# Swapping residues in a nanobody against a MoaF-like protein

The target was a MoaF-like domain-containing protein from Pseudomonadota.

Target sequence: MNEISFPAVGHAYEVDFGGGNAFRIAFNSNTEMVFTRLVEPNKGSVETVRFTHKPIRDDVFLVYWQEADKTTVVHVEDFGKGEIYTNITGPDGSFYNGFSKLTQVS

Starting nanobody, numbered sequentially rather than by an antibody scheme: QLQLVESGGGLVQAGGSLRLSCTASGSADYMGWFRQGPGKEREFVASISVSDGRTYYVDSVKGRFTISRDNAKNTLYLQMNSLKSEDTAVYYCAALIQFSPFFFTHWGKGTRVTVSS

Predicted starting complex, target first:
Amino acid sequence: MNEISFPAVGHAYEVDFGGGNAFRIAFNSNTEMVFTRLVEPNKGSVETVRFTHKPIRDDVFLVYWQEADKTTVVHVEDFGKGEIYTNITGPDGSFYNGFSKLTQVS
Amino acid sequence: QLQLVESGGGLVQAGGSLRLSCTASGSADYMGWFRQGPGKEREFVASISVSDGRTYYVDSVKGRFTISRDNAKNTLYLQMNSLKSEDTAVYYCAALIQFSPFFFTHWGKGTRVTVSS
């Protein structure tokens, strides 16, 4: 586990990757974040996610996790520029790459 | 790959009705309709949950539009009543496959609806 503190802890951000994938992401700890859906379907639904992060450089982090169903997500989160990139692979081989502003809201 | 074929668009007078159809080649967790008006971004119109039939609508169409699905034909419908000029748009059928917290959305080619006064 990486011993360097993740700078987002205690803060929340909004992202919109398009395609019905807009969220509020609250970082509860170095390894836990909470997604809240901002759009239909399932607007307002919440999922707690456990993740791993690695520093790339100043304010830029690799953030990744795998869901129980094998959905695999990799983010590059740039807290300095307020930008986020996502790579999402579904268990059926679905593959999505997205970009958003990473807008701090708390 | 999931394929979606829309039909039923056309020209209609304000106050009139149209019924859109969309036939899907596979399954999804939600099916829905989005629309893109002139100079606007694509917006959500309505969706239906495949598992429980629960429906969701954008406020501007509540009471006027009804989404429904024929499971046997894997066909999605949008009944549009009391049409307004503001409803003019290309309407897209969408199939949403949920891998929580995300959706993977597949789109039809769209069908044009023009509402004239």
């Amino acid at each position: 586990m990486n011993e360097i503190s993740f700078p987002a802890v205690g803060h929340a951000y909004e992202v919109d990757f398009g395609g019905g994938n807009a969220f509020r992401i609250a970082f509860n700890s170095n390894t836990e974040m909470v997604f809240t859906r901002l759009v239909e379907p399932n607007k307002g639904s919440v999922e707690t996610v456990r993740f791993t992060h690695k520093p790339i450089r100043d304010d830029v982090f690799l953030v990744y996790w795998q869901e129980a169903d094998k959905t695999t997500v990799v983010h590059v989160e740039d807290f300095g520029k307020g930008e986020i990139y996502t790579n999402i692979t579904g268990p059926d081989g679905s593959f999505y790459n997205g970009f958003s502003k990473l807008t701090q809201v708390s | 790959q999931l394929q979606l074929v829309e039909s039923g668009g056309g020209l209609v007078q304000a106050g009139g009705s149209l019924r859109l159809s969309c036939t899907a080649s596979g399954s999804a967790d939600y099916m829905g309709w989005f629309r893109q008006g002139p100079g606007k971004e694509r917006e959500f119109v309505a969706s239906i949950s495949v598992s429980d039939g629960r429906t969701y609508y954008v406020d501007s169409v509540k009471g006027r539009f009804t989404i429904s699905r024929d499971n046997a034909k894997n066909t999605l419908y949008l009944q549009m009543n009391s049409l307004k000029s503001e409803d003019t748009a290309v309407y897209y059928c969408a199939a949403l496959i949920q891998f929580s917290p995300f959706f993977f959305t597949h789109w039809g080619k769209g069908t044009r609806v023009t509402v004239s006064s």

Every structure and change in binding described here was computed, not measured.

## Trial 1

The binder received F99W and P101L. F99 had rested against target T71 and G90–D92, and P101 against F23, F35 and E47. Swapped into the starting baseline, the pair impaired predicted binding. The binder shifted, W99 made no lasting contact, and L101 kept only target F35. The larger side chains may have fitted poorly in this setting.

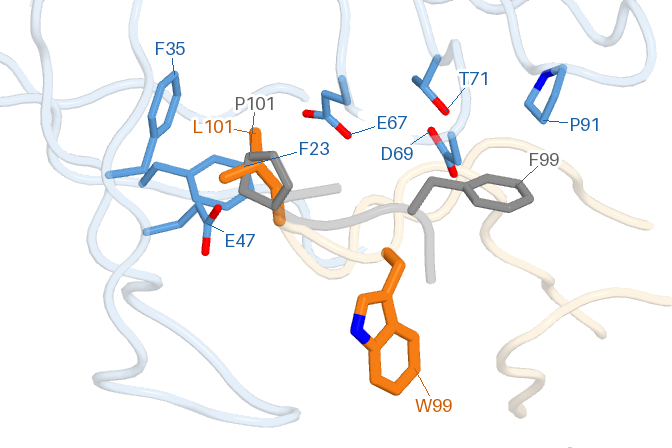
P101L and F99W near target F23, F35, T71 and P91, with old side chains gray, new ones orange and target residues blue. Only one of the repeated predictions is pictured each time, with dashes for its possible hydrogen bonds; some don't hold up in repeat predictions, and the text doesn't count them.

## Trial 2

Y56F, F99V, P101L and F102P came next. Binder Y56 had grazed target E40 and N42, while F102 lay against N21, F23, W65, V73 and I88. Modelled binding worsened greatly, and no reliable pose emerged. Removing two rings from the binder's long loop, CDR3, probably cost nonpolar packing.

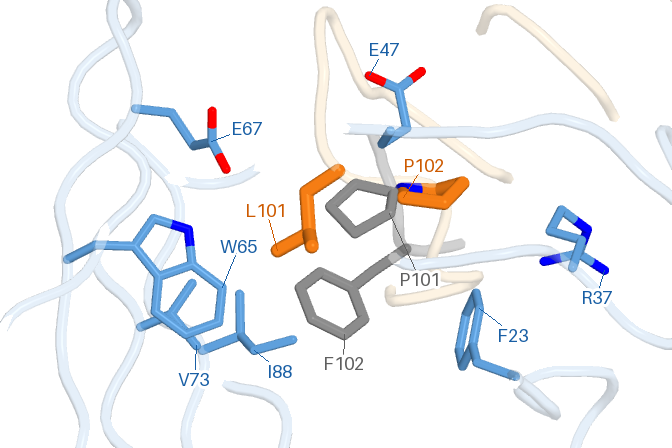
F102P and P101L near target F23, R37, W65 and I88.

## Trial 3

This trial combined Y56R, F99I, F102R and F103P. Binder F103 had touched target R37 and P41, its backbone hydrogen-bonding to N21. With these swaps, the binder was expected to bind far less avidly. Its placement was uncertain, but arginine plausibly suited the nonpolar patch badly, and proline cannot donate a backbone hydrogen bond.

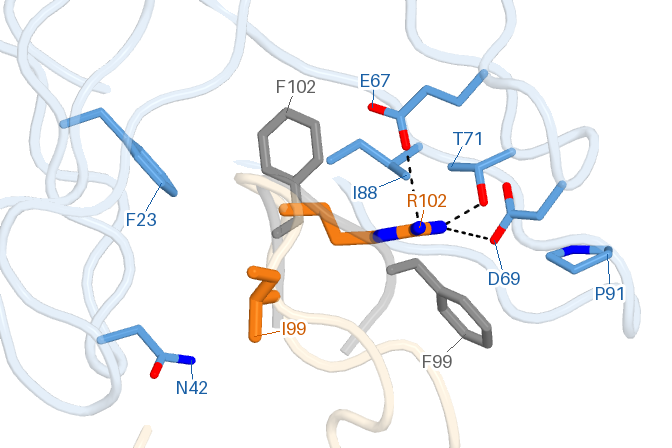
F102R and F99I near target F23, T71, I88 and P91.

## Trial 4

Y30F was paired with F99W. Binder Y30 had touched target P41 and hydrogen-bonded to N42. The variant's predicted binding underperformed the baseline. F30 lacked the hydroxyl for that bond, W99 only skimmed the target, and binder F104 lost target F95 and Y96. The rings at 99 and 104 may have competed for space.

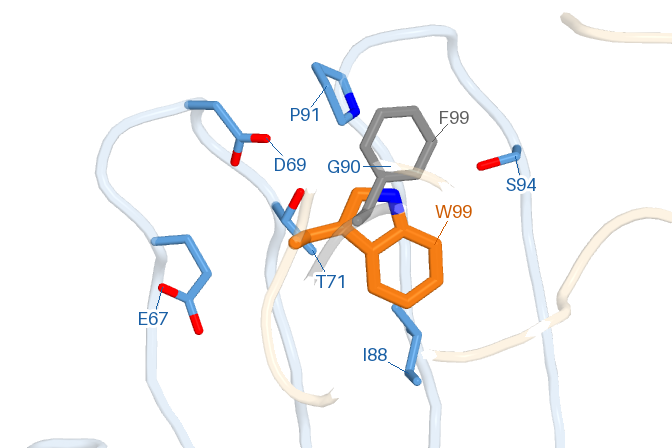
F99W near target T71, G90 and P91.

## Trial 5

The swaps were Y30F, Y56F, S100T and F103I. Binder S100 had hydrogen-bonded to target E47, and F103 to N21. The computed verdict was strongly unfavorable. Without a dependable pose, the loss could not be traced to any one swap.

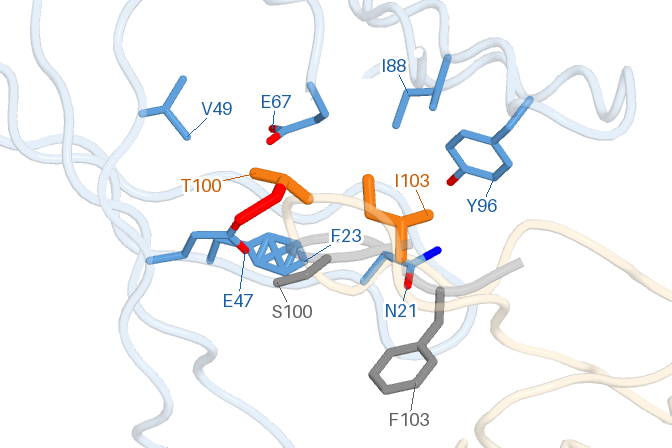
F103I and S100T near target N21, F23 and E47.

## Trial 6

Y30F, F99W and P101L returned alongside F104S. Binder F104 had covered target I88, G90 and S94–Y96. Introduced together, the four boosted predicted binding and became the baseline.

S104 made no steady contact, but W99 now reached target I88, S94 and Y96, previously covered by F104. Binder L101 spread across target F35, R37 and S45–E47, keeping the backbone hydrogen bond to R37. Serine may have let the tryptophan settle, although F104S was never tested alone.

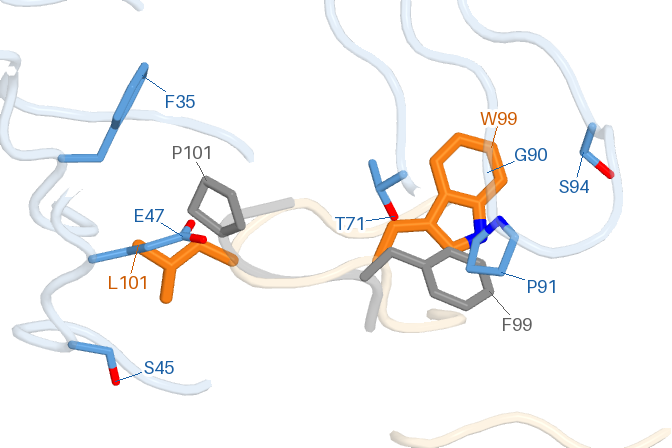
F99W and P101L near target F35, S45, E47, G90 and S94.

## Trial 7

M31L and S104Y changed two binder residues that had no stable target contact. Modelled binding improved, and both were carried forward. L31 stayed off the target, while Y104 lay against target S94 and Y96, taking over the latter from binder W99. Unlike the original F104, this ring left target I88 and G90 to W99, suggesting that the two aromatics could now share the surface. A contribution from L31 remained possible.

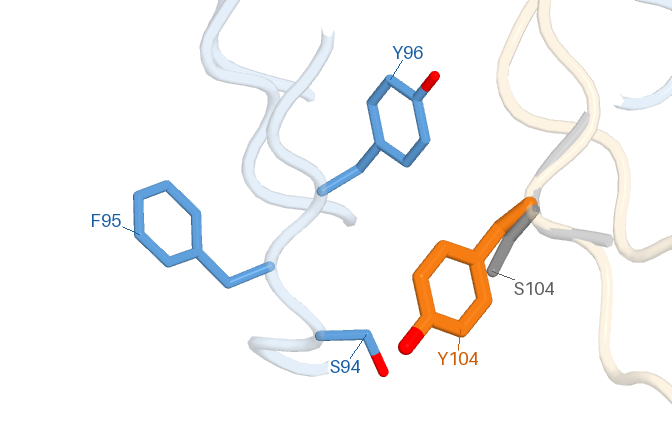
S104Y beside target S94, F95 and Y96.

## Trial 8

Y56W came with S100K. Binder Y56 had leaned on target E40 and P41, while S100 bonded to E47 and touched E67. With this pair, the binder was predicted to bind much less avidly. No trustworthy pose formed, despite the acidic neighbors available to lysine. Added bulk at either position may have interfered.

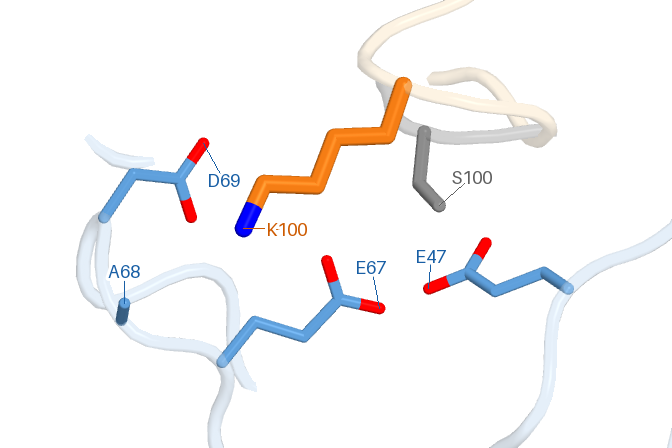
S100K near target E47, E67 and D69.

## Trial 9

F30L, Q98Y, F102W and T105L were made together. Binder F30 had touched target P41, Q98 had brushed N42, F102 had sat against F23 and I88, and T105 had bonded to G19's backbone. Computed binding fell far short of the baseline. The binder could not be placed confidently; tryptophan was perhaps too large at 102.

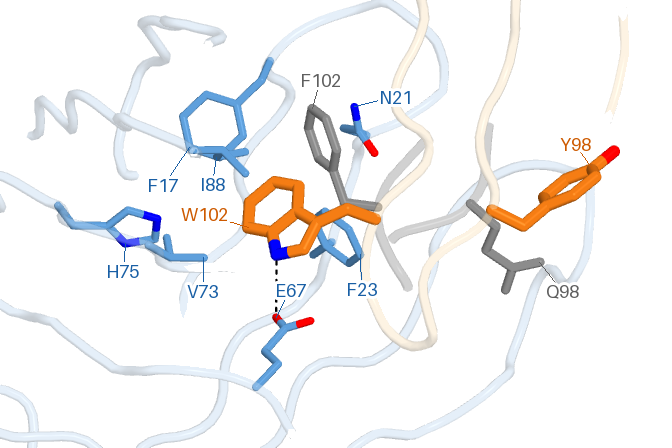
F102W and Q98Y near target N21, F23, V73 and I88.

## Trial 10

This trial made A28S, F30Y, S100G and Y104L. Binder A28 had no steady contact, whereas F30 met target P41, S100 met E47 and E67, and Y104 met S94 and Y96. The prediction was essentially no effect, so the baseline stayed. Y30 regained its bond to target N42, G100 lost serine's contacts, and L104 kept only target Y96. Gains and losses may have cancelled.

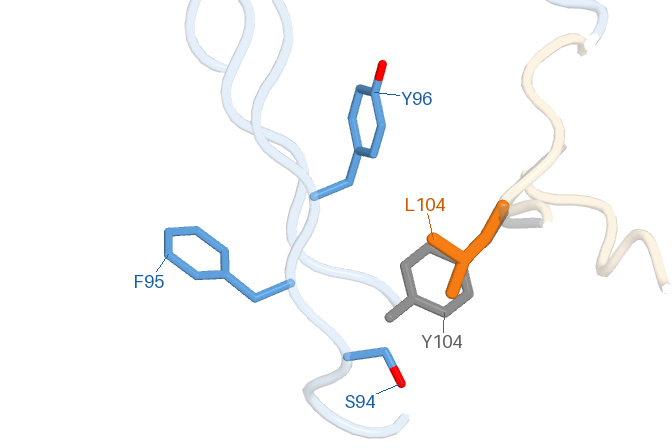
Y104L beside target S94, F95 and Y96.

## Trial 11

The binder took F30Y, S47N, W99D and Y104A. Its S47 had grazed target P41, and W99 had covered I88, G90, P91 and S94. Placed in the baseline, these swaps severely impaired predicted binding. No convincing pose remained, plausibly because two rings were gone and aspartate brought charge to a largely nonpolar surface.

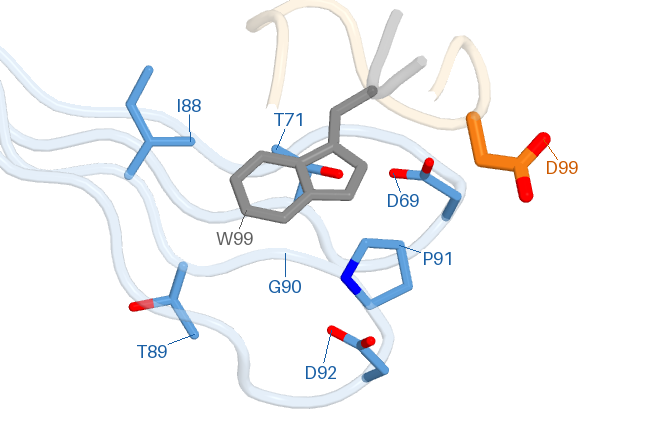
W99D, overlaid on the baseline's pose, near target I88, G90, P91 and D92.

## Trial 12

S47W, Q98S, S100K and Y104W replaced binder residues near target P41, N42, E47 and Y96, respectively. Modelled binding worsened sharply. K100 formed salt bridges with target E47 and E67, but the binder shifted and W104 moved to target G20, N21 and P41. Binder W99 lost target I88, and L101 lost its bond to R37. The new charge pairs apparently could not offset that disruption.

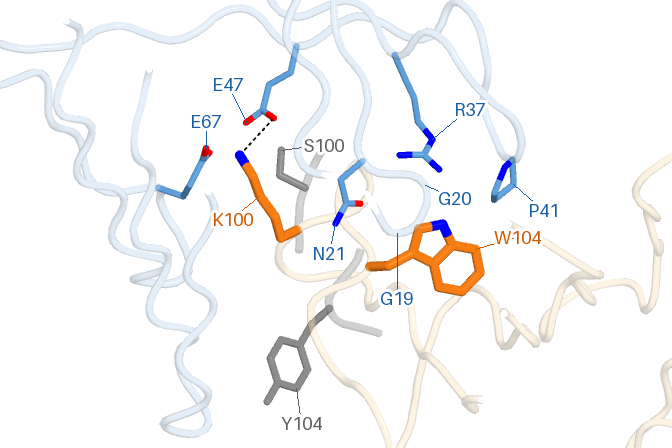
Y104W and S100K near target N21, P41, E47 and E67.

## Trial 13

F30L, W99I, S100Y and F102W altered the binder's contacts with target P41, P91, E47 and F23, respectively. The variant was expected to bind far less avidly. No reliable pose explained why, though it shared F30L and F102W with trial 9.

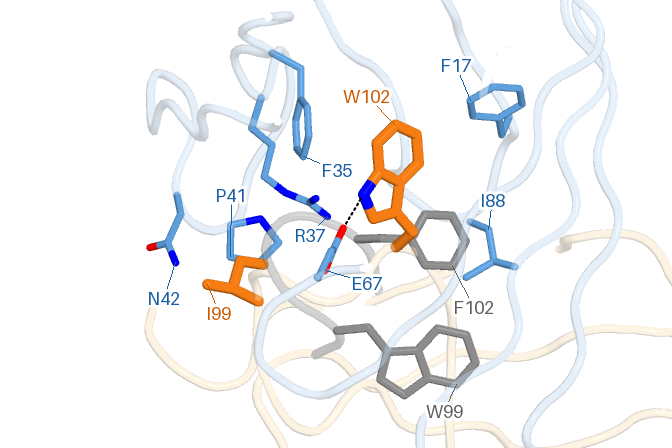
F102W and W99I near target F35, R37, P41 and I88.

## Trial 14

W99L, S100I, L101I and Y104V all fell in CDR3. Binder L101 had nestled against target F35, R37 and S45–E47. Predicted binding trailed the baseline badly, with no clear placement. Lost aromatic surface could have contributed, as could three side chains branching close to the loop's backbone.

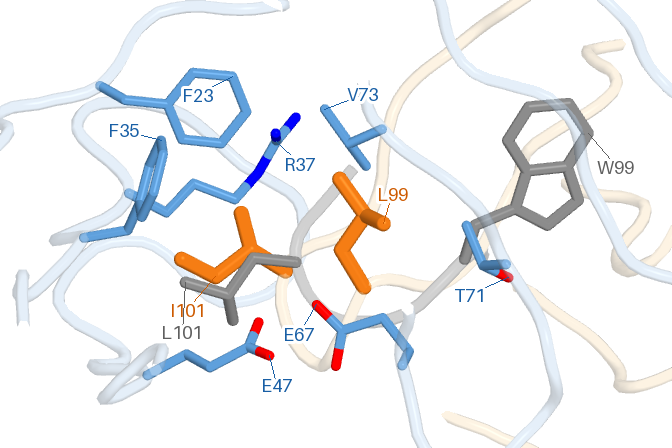
L101I and W99L near target F35, R37, E47 and T71.

## Trial 15

F102L accompanied Y104T. Binder F102 had touched target N21, F23, I88 and Y96, and Y104 had touched S94 and Y96. The computed effect was strongly unfavorable. L102 kept all but target Y96, and T104 made no lasting contact. Uncovering Y96 from both positions was a likely cause.

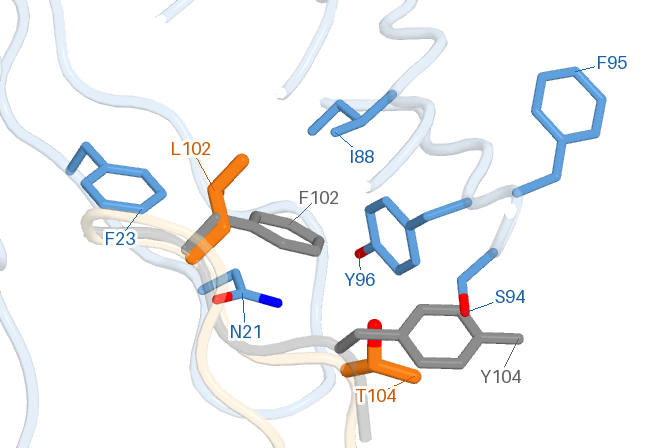
F102L and Y104T near target F23, I88, S94 and Y96.

## Trial 16

The swaps were F30I, S47I, Q98T and Y104W. The first three binder positions had bordered target P41 or N42, and Y104 had met S94 and Y96. Together they greatly weakened predicted binding. The binder shifted, I30 lost contact, and W104 again moved to target N21 and P41. The echo of trial 12 suggested that tryptophan at 104, or bulk at binder position 47, encouraged a poorer pose.

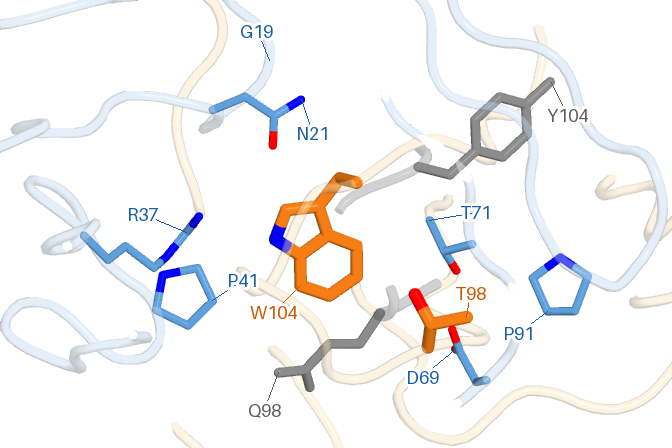
Y104W and Q98T near target N21, P41, D69 and P91.

## Trial 17

Y56P was combined with F102M. Binder Y56 had rested on target E40 and P41, and F102 on the patch around F23. Modelled binding worsened. P56 lost target P41 and M102 lost target F23, suggesting that one or both rings had supplied useful packing.

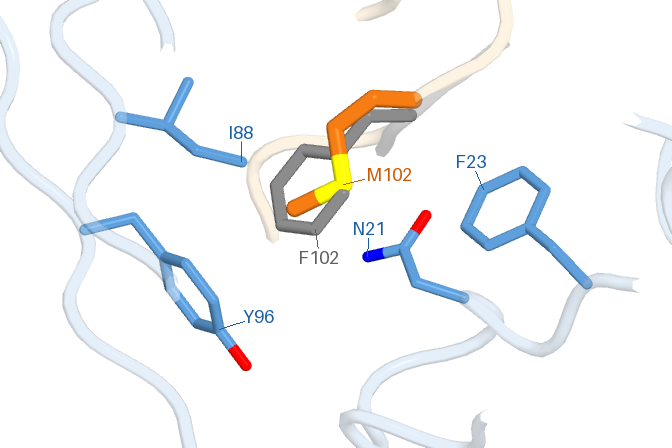
F102M near target N21, F23, I88 and Y96.

## Trial 18

S49K, V50I, R54K and S100G were tried together. Of these binder residues, only S100 had steadily engaged the target, at E47 and E67. With these swaps, the binder was predicted to bind more avidly, and all four were kept. G100 merely brushed target E47 and the others made no stable contact, so the contacts did not explain the gain.

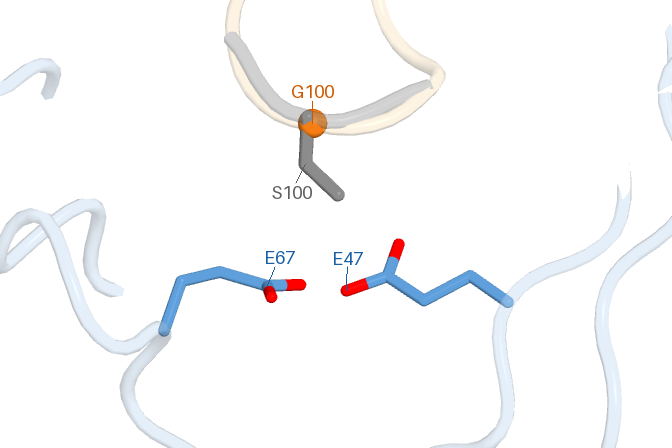
S100G beside target E47 and E67.

## The resulting design

The best design came from trial 18 and far surpassed the start in predicted binding, with a confidently modelled interface. It carried Y30F, M31L, S49K, V50I, R54K, F99W, S100G, P101L and F104Y.

Final sequence: QLQLVESGGGLVQAGGSLRLSCTASGSADFLGWFRQGPGKEREFVASIKISDGKTYYVDSVKGRFTISRDNAKNTLYLQMNSLKSEDTAVYYCAALIQWGLFFYTHWGKGTRVTVSS

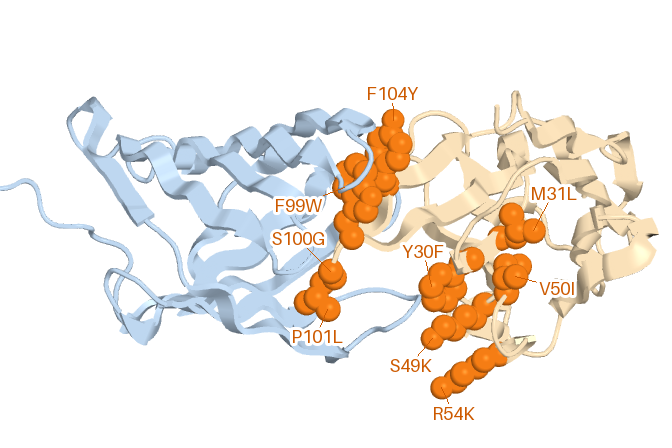
The whole final complex, with the target pale blue, the binder pale orange and side chains differing from the start as orange spheres.

## What this target wanted

The predictions favored a hydrophobic, aromatic CDR3. Binder W99 covered target I88, G90, P91 and S94, while L101 lay across F35, R37 and S45–E47, though both entered the baseline only when position 104 also changed. Binder F102 met target F23, I88 and Y96, F103 met R37 and P41, and Y104 met S94 and Y96. Backbone hydrogen bonds joined binder 101 and 103 to target R37 and N21. Around this core, binder F30, F44, Y56 and L96 surrounded target P41, while binder F34 and W107 touched target G19.

The predictions also favored a small residue, serine or glycine, at binder position 100. They disfavored variants that enlarged it, replaced F102 or F103, removed the aromatic ring at 99, or put tryptophan at 104. Because swaps always came in groups, these preferences were inferred from recurring patterns.